Scientist: The target is a transcriptional regulator from Cyanobacteriota, with this sequence: MTAVQPQKKTHRIEYPQRTLKRAARGMKCLPFKLELFVTMRDRSVPLLAIVDSVGVENHYTRSPLTERSVENSLLWLIQLGVLRREVDGQGITDSFRLTPLGRQLVAGWEQSPGQIPTPSWGDRLYNFLNRWVRFPTV

The starting design is a 72-residue minibinder: PSEEEEEEIVDALEYLYNNFSDEEIERILELVLDPDEAEIARRLIEYRRENFSGPLTEEDREAIKEKLRELA

Backbone model:
């Protein structure tokens, strides 16, 4: 399906297609369920709510994940611009919230298909390269 | 796979082709893709190597996408 370009206003946040594509790939390639991000839209979610059996019980992950794995995965989503750490009056917390970029992606997938899509092999290759090997320069 | 997915696969394989040695490419394919997908990717890279030089034109990309459809 080819996207139409209905660009009439200059005041809204419009993300470059590359930015949207990279973020979507990251979300598709990581072991988190849509429910995690839907929850993060309404309130911050602490790291420990996603870890081990708690993450499965909360419907945030399909299988138990270690704290290290969850933290590394969430940090990748922060680098992609999907999440931010919550900050309170005492400093940086171990809780995470959805950014406007993340909200846009979640809204799309909530409508169709109601879950985070399975990544294609292009998605998997690109996400691997961006995350672990080399990030393409401008 | 959709046209968009085919484009993404071609983009990713071209990046690998231009930026990594054959040994590095093989390790990445084995790590990231299922065995059947990795085999298709290997054949596409060989096809790209044997049939095209320099940056890919739109016609080159279409040929590679047709090869992908044949192998899939």
């Amino acid at each position: 399906m080819t996207a139409v370009q209905p660009q009439k206003k200059t005041h809204r946040i419009e993300y470059p297609q590359r930015t949207l594509k990279r973020a979507a790939r990251g979300m598709k390639c990581l072991p988190f369920k849509l429910e995690l991000f839907v929850t993060m839209r309404d309130r911050s979610v602490p790291l420990l709510a996603i870890v081990d059996s708690v993450g499965v019980e909360n419907h945030y992950t399909r299988s138990p994940l270690t704290e290290r794995s969850v933290e590394n995965s969430l940090l990748w989503l922060i680098q992609l611009g999907v999440l931010r750490r919550e900050v309170d009056g005492q400093g940086i917390t171990d809780s995470f919230r959805l950014t406007p970029l993340g909200r846009q992606l979640v809204a799309g997938w909530e409508q169709s298909p109601g879950q985070i899509p399975t990544p294609s092999w292009g998605d998997r290759l690109y996400n691997f390269l961006n995350r672990w090997v080399r990030f393409p320069t401008v | 796979p959709s046209e968009e997915e085919e484009e993404e696969i071609v983009d990713a394989l071209e990046y690998l082709y231009n930026n990594f040695s054959d040994e590095e490419i093989e390790r990445i394919l084995e790590l990231v893709l299922d065995p059947d997908e990795a085999e298709i990717a290997r054949r596409l890279i060989e096809y790209r190597r044997e049939n095209f030089s320099g940056p890919l034109t739109e016609e080159d990309r279409e040929a590679i996408k047709e090869k992908l459809r044949e192998l899939a």

Where does it sit?

Colleague: On a mostly helical patch, where the target's W121, L125, Y126, F128 and L129 offer a greasy surface bordered by charged K21, D123 and R124. All the structures and binding outcomes here come from computation, and none from measurement.

Scientist: The first trial pairs the binder substitutions L29->E and E37->D. What happens to binding?

Colleague: It is predicted to drop sharply. In the starting design, L29 grazes the target's L125, while E37 rests against target W121 and forms a salt bridge with R124. The variant cannot be placed reliably, so there are no new contacts to interpret. A charge near the greasy patch and a shorter acid could each contribute.

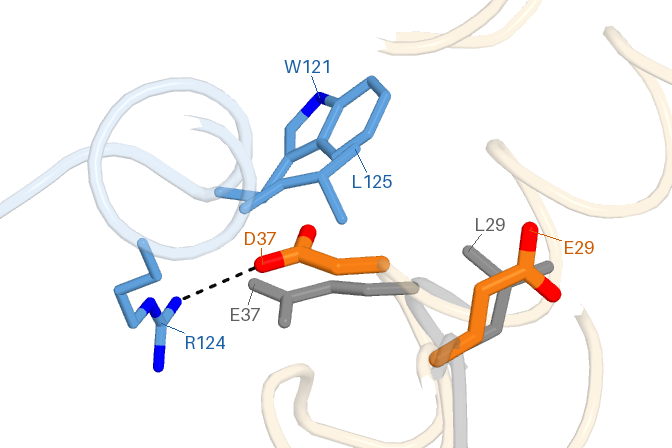
Binder substitutions E37->D and L29->E, with old side chains gray, new ones orange, and target W121, R124 and L125 blue. Only one of the repeated predictions is pictured each time, with dashes for its possible hydrogen bonds; a bond that most other predictions lack is treated as absent in the text.

Scientist: Does L13->I with E37->L make the binder less effective?

Colleague: Yes, it is predicted to be less effective. Binder position 13 gives up a faint touch on target L125. L37 still lies against target W121, but leucine cannot pair with R124. That missing charge is a plausible cause, though the two substitutions are not separated.

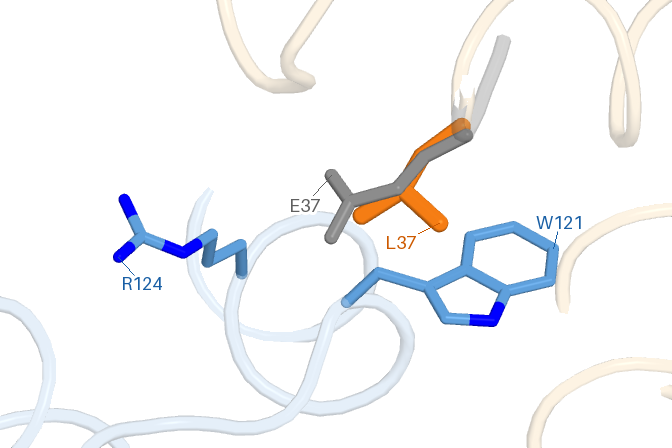
Binder substitution E37->L beside target W121 and R124.

Scientist: Following Y15->F, how does the binder compare with the incumbent, our best design so far?

Colleague: It is predicted to bind better, and replaces the starting design as the incumbent. Both rings, on the binder's first helix, lean on target L129, so the contacts don't explain the gain. Perhaps a ring without a hydroxyl suits these nonpolar surroundings better.

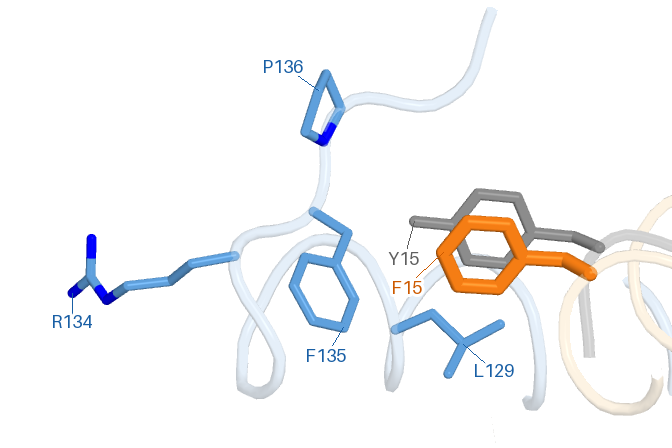
Binder substitution Y15->F with target L129, R134, F135 and P136.

Scientist: Would an E4->W variant outcompete the incumbent?

Colleague: No, it is expected to lose. Near the start of the first helix, the binder's E4 forms a salt bridge with target K21. Tryptophan lies against that lysine instead, and the packing apparently fails to repay the lost charge attraction.

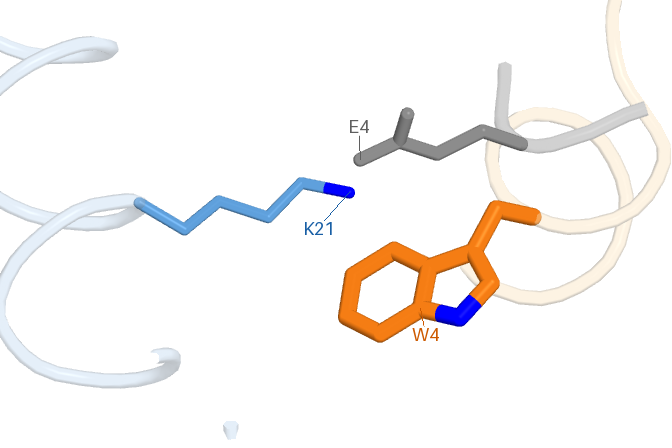
Binder substitution E4->W beside target K21.

Scientist: What happens to binding with E5->D and D11->A?

Colleague: It goes up in the prediction, and both substitutions are kept. The binder's E5 simply rests against target S120, whereas the shorter D5 hydrogen-bonds to S120 and the backbone of G122. Further along the helix, A11 gives up the packing and hydrogen bond that D11 has with target Y126. The new bonds may outweigh that loss, or shedding a charge beside the ring may itself help.

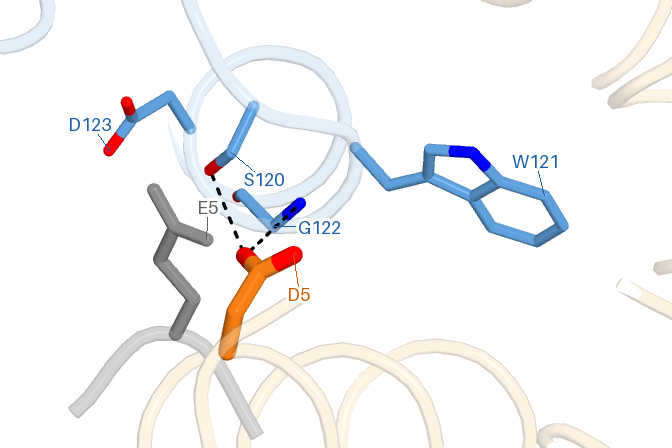
Binder substitution E5->D with target S120, W121, G122 and D123.

Scientist: Does A12->S with E59->A make the binder less effective?

Colleague: No, it is modelled as about equally effective, and the incumbent stays. Serine is small enough to sit against target L125 and Y126 as alanine does. Binder position 59, on the fourth helix, has no lasting contact with the target either way.

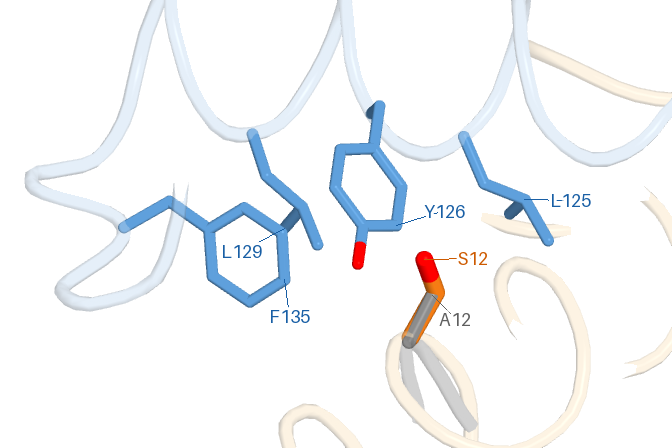
Binder substitution A12->S with target L125, Y126, L129 and F135.

Scientist: After V32->Y and E37->H, how does the binder compare?

Colleague: It is predicted to bind far worse. On the second helix, the binder's V32 nestles among target R124, L125 and F128. Tyrosine keeps only F128 of these, adding a hydrogen bond to W132. H37 still touches target W121 but loses the hydrogen bond to it and the salt bridge to R124. The binder's D5 also loses its hydrogen bonds, suggesting a wider disturbance.

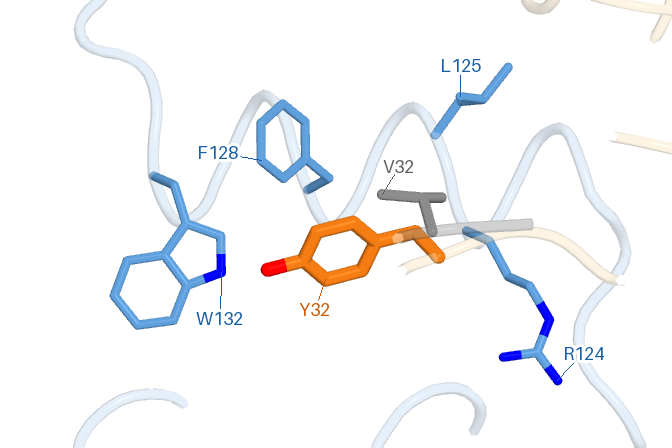
Binder substitution V32->Y with target R124, L125, F128 and W132.

Scientist: Would a variant with A12->S and A72->Q outcompete the incumbent?

Colleague: Yes, the prediction is that it would, and both carry forward. At the binder's tail, Q72 hydrogen-bonds to target W121, where alanine has no stable contact. S12 keeps target L125 but leaves Y126. Elsewhere, the binder's D5 trades its hydrogen bonds for a salt bridge with target K21, and its L16 gains target L125 as V32 lets go. Since A12->S makes little difference in its earlier pairing, Q72 is the likelier contributor, but it is not tested alone.

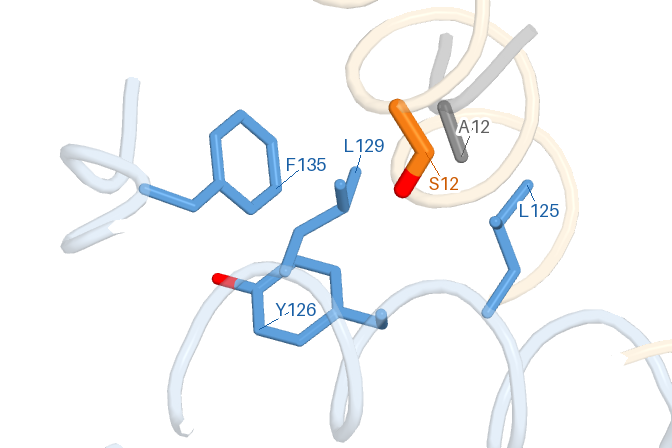
Binder substitution A12->S beside target L125, Y126, L129 and F135.

Scientist: What happens to binding in the trial of D5->Y and I9->Q?

Colleague: Computed binding falls steeply. Y5 reaches target S120 and the backbone of T118, but the binder's salt bridges from positions 4 and 5 to target K21 both disappear. Q9 touches target W121 and G122 just as isoleucine does, yet puts a polar amide where there was hydrocarbon. Either change could be costly.

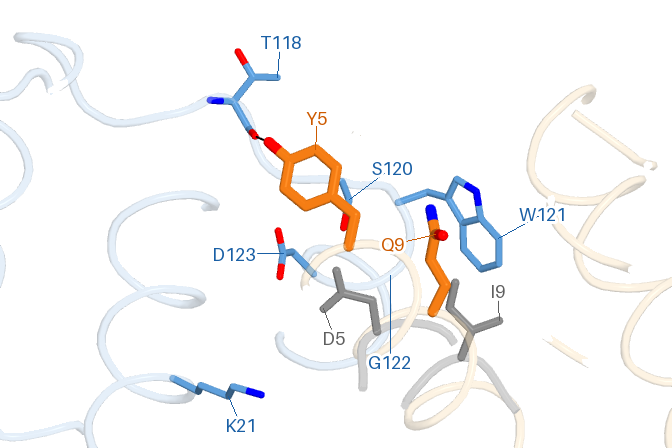
Binder substitutions I9->Q and D5->Y with target K21, T118, S120, W121 and G122.

Scientist: Do D34->P and Q72->A render the binder less effective?

Colleague: Yes, much less, by prediction. In a binder loop, P34 presses on target R124, which aspartate only brushes, while A72 forfeits the hydrogen bond to target W121. The binder's D5 also loses target K21, and its L16 loses L125 and L129. The missing bond may matter, as may proline's restriction of the loop.

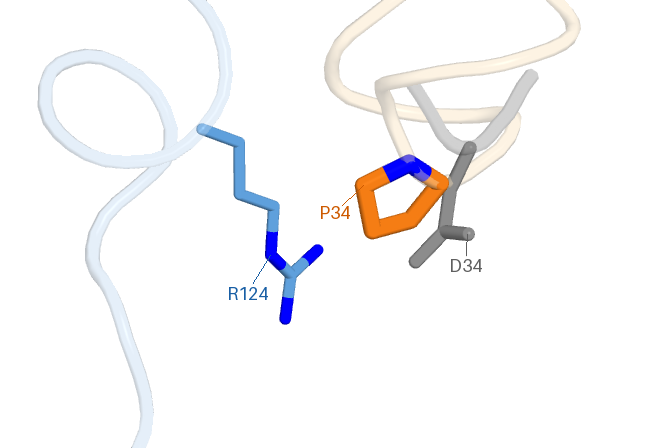
Binder substitution D34->P beside target R124.

Scientist: Following L13->R and I28->V, how does the binder compare with the incumbent?

Colleague: It is expected to bind far worse. The incumbent's L13 lightly touches target L125, and its I28 sits against target F128. No trustworthy arrangement emerges for the variant, so any reason is a guess: arginine may bring charge into a greasy region, and valine may leave a gap.

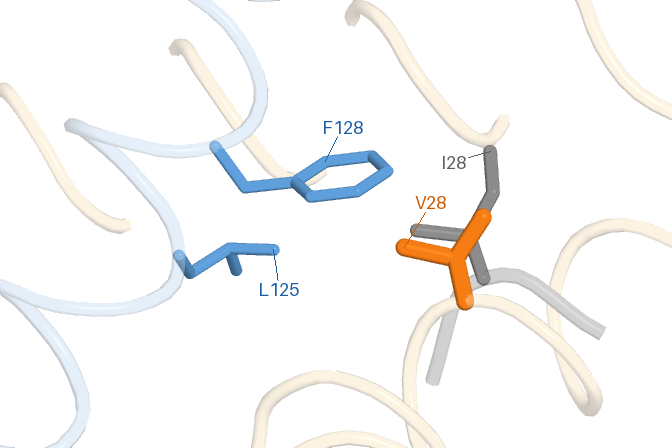
Binder substitution I28->V with target L125 and F128.

Scientist: Would E14->D with L44->A outcompete the incumbent?

Colleague: Plausibly not; they look evenly matched in the prediction, so neither substitution is kept. These binder positions, on the first and third helices, have no persistent target contact before or after, which may explain the tolerance.

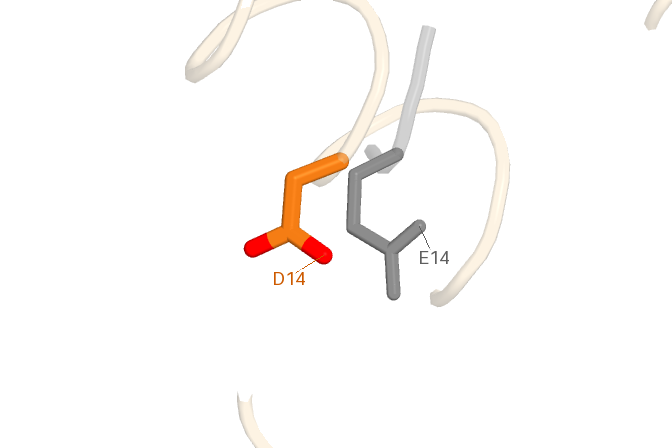
Binder substitution E14->D, with no target residue near enough to draw.

Scientist: What happens to binding with E8->Q and S12->F?

Colleague: It is predicted to fall a long way. The binder's E8 forms salt bridges with target K21 and R25, and neutral Q8 retains only the contact with Y126. F12 spreads across target L125, Y126, L129 and F135, where serine meets just L125. Yet the binder's D5 loses target K21, and Q72 loses its bond to W121. The bulky ring may shift the binder, and the added packing does not appear to replace the polar links.

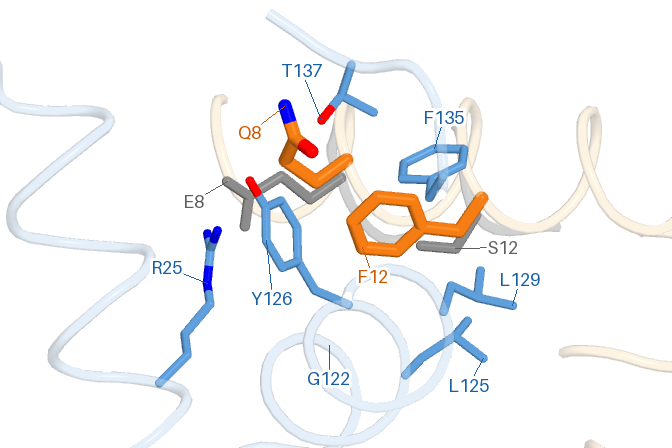
Binder substitutions S12->F and E8->Q with target R25, L125, Y126, L129 and F135.

Scientist: Does A11->S make the binder less effective?

Colleague: No, predicted binding is about the same, and the incumbent stands. The binder's A11 skims target F135 and V138, and serine skims only F135. So marginal a position probably accepts either small side chain.

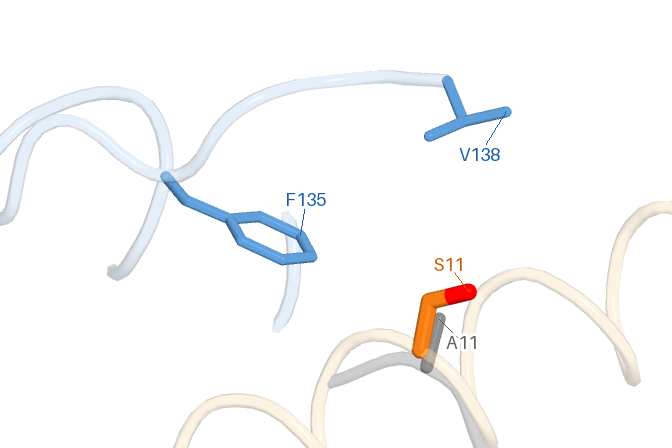
Binder substitution A11->S with target F135 and V138.

Scientist: Following E37->L alone, how does the binder compare?

Colleague: Its modelled binding is far worse. On the binder's third helix, leucine keeps the contact with target W121 but loses the salt bridge to R124. Further away, the binder's D5 parts from target K21, and L16 from L125 and L129. Here the substitution is isolated, suggesting that greasy contact cannot stand in for the acid.

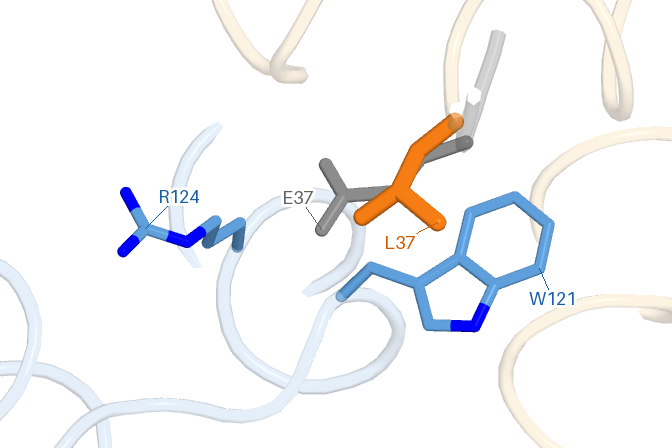
Binder substitution E37->L with target W121 and R124.

Scientist: Would E37->D alone outcompete the incumbent?

Colleague: No, it is predicted to lose. Aspartate keeps the charge and the contact with target W121, but the R124 salt bridge still goes, presumably because the side chain is one carbon shorter. The binder also loses the hydrogen bond from V32's backbone to target R124, and the bridge from E4 to target K21. Reach seems to matter along with charge.

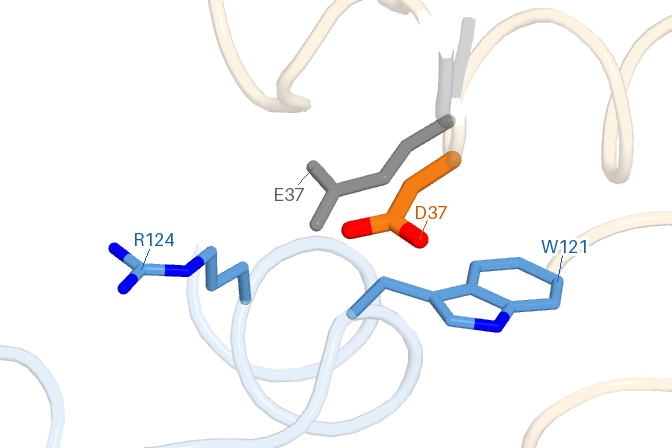
Binder substitution E37->D with target W121 and R124.

Scientist: Which design comes out best overall?

Colleague: The one carrying E5->D, D11->A, A12->S, Y15->F and A72->Q. It is predicted to bind far better than the start, with a confidently modelled interface. Its sequence is: PSEEDEEEIVASLEFLYNNFSDEEIERILELVLDPDEAEIARRLIEYRRENFSGPLTEEDREAIKEKLRELQ

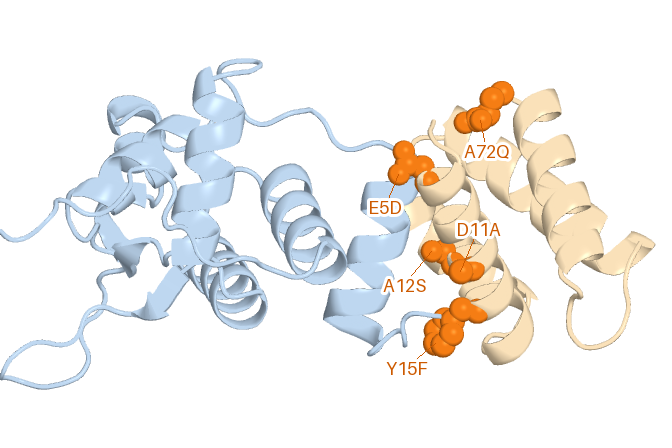
The whole final complex, with the target pale blue, the binder pale orange, and side chains that differ from the start as orange spheres.

Scientist: So what does this target want from a binder?

Colleague: The predictions favor a nonpolar face edged with well-placed acids. The binder's I9, L33, I40 and L68 surround target W121, with Q72 adding a hydrogen bond. Its I28, L31 and V32 cover target F128, and L16 meets target L125 and L129. Phenylalanine is preferred to tyrosine at binder position 15, where it ends up against target L129, V133, F135 and P136.

At the edges, they favor acids at binder positions 4, 5 and 8 facing target K21, with E8 also reaching R25. They especially favor glutamate at 37, long enough to pair with target R124. Small side chains suit binder positions 11 and 12.

They disfavor shortening E37 or trading the salt bridges for hydrophobic contact. Bulk at binder positions 12 and 32, proline at 34, and polar or charged residues at 9, 13 and 29 also look risky, though those warnings rest on paired substitutions.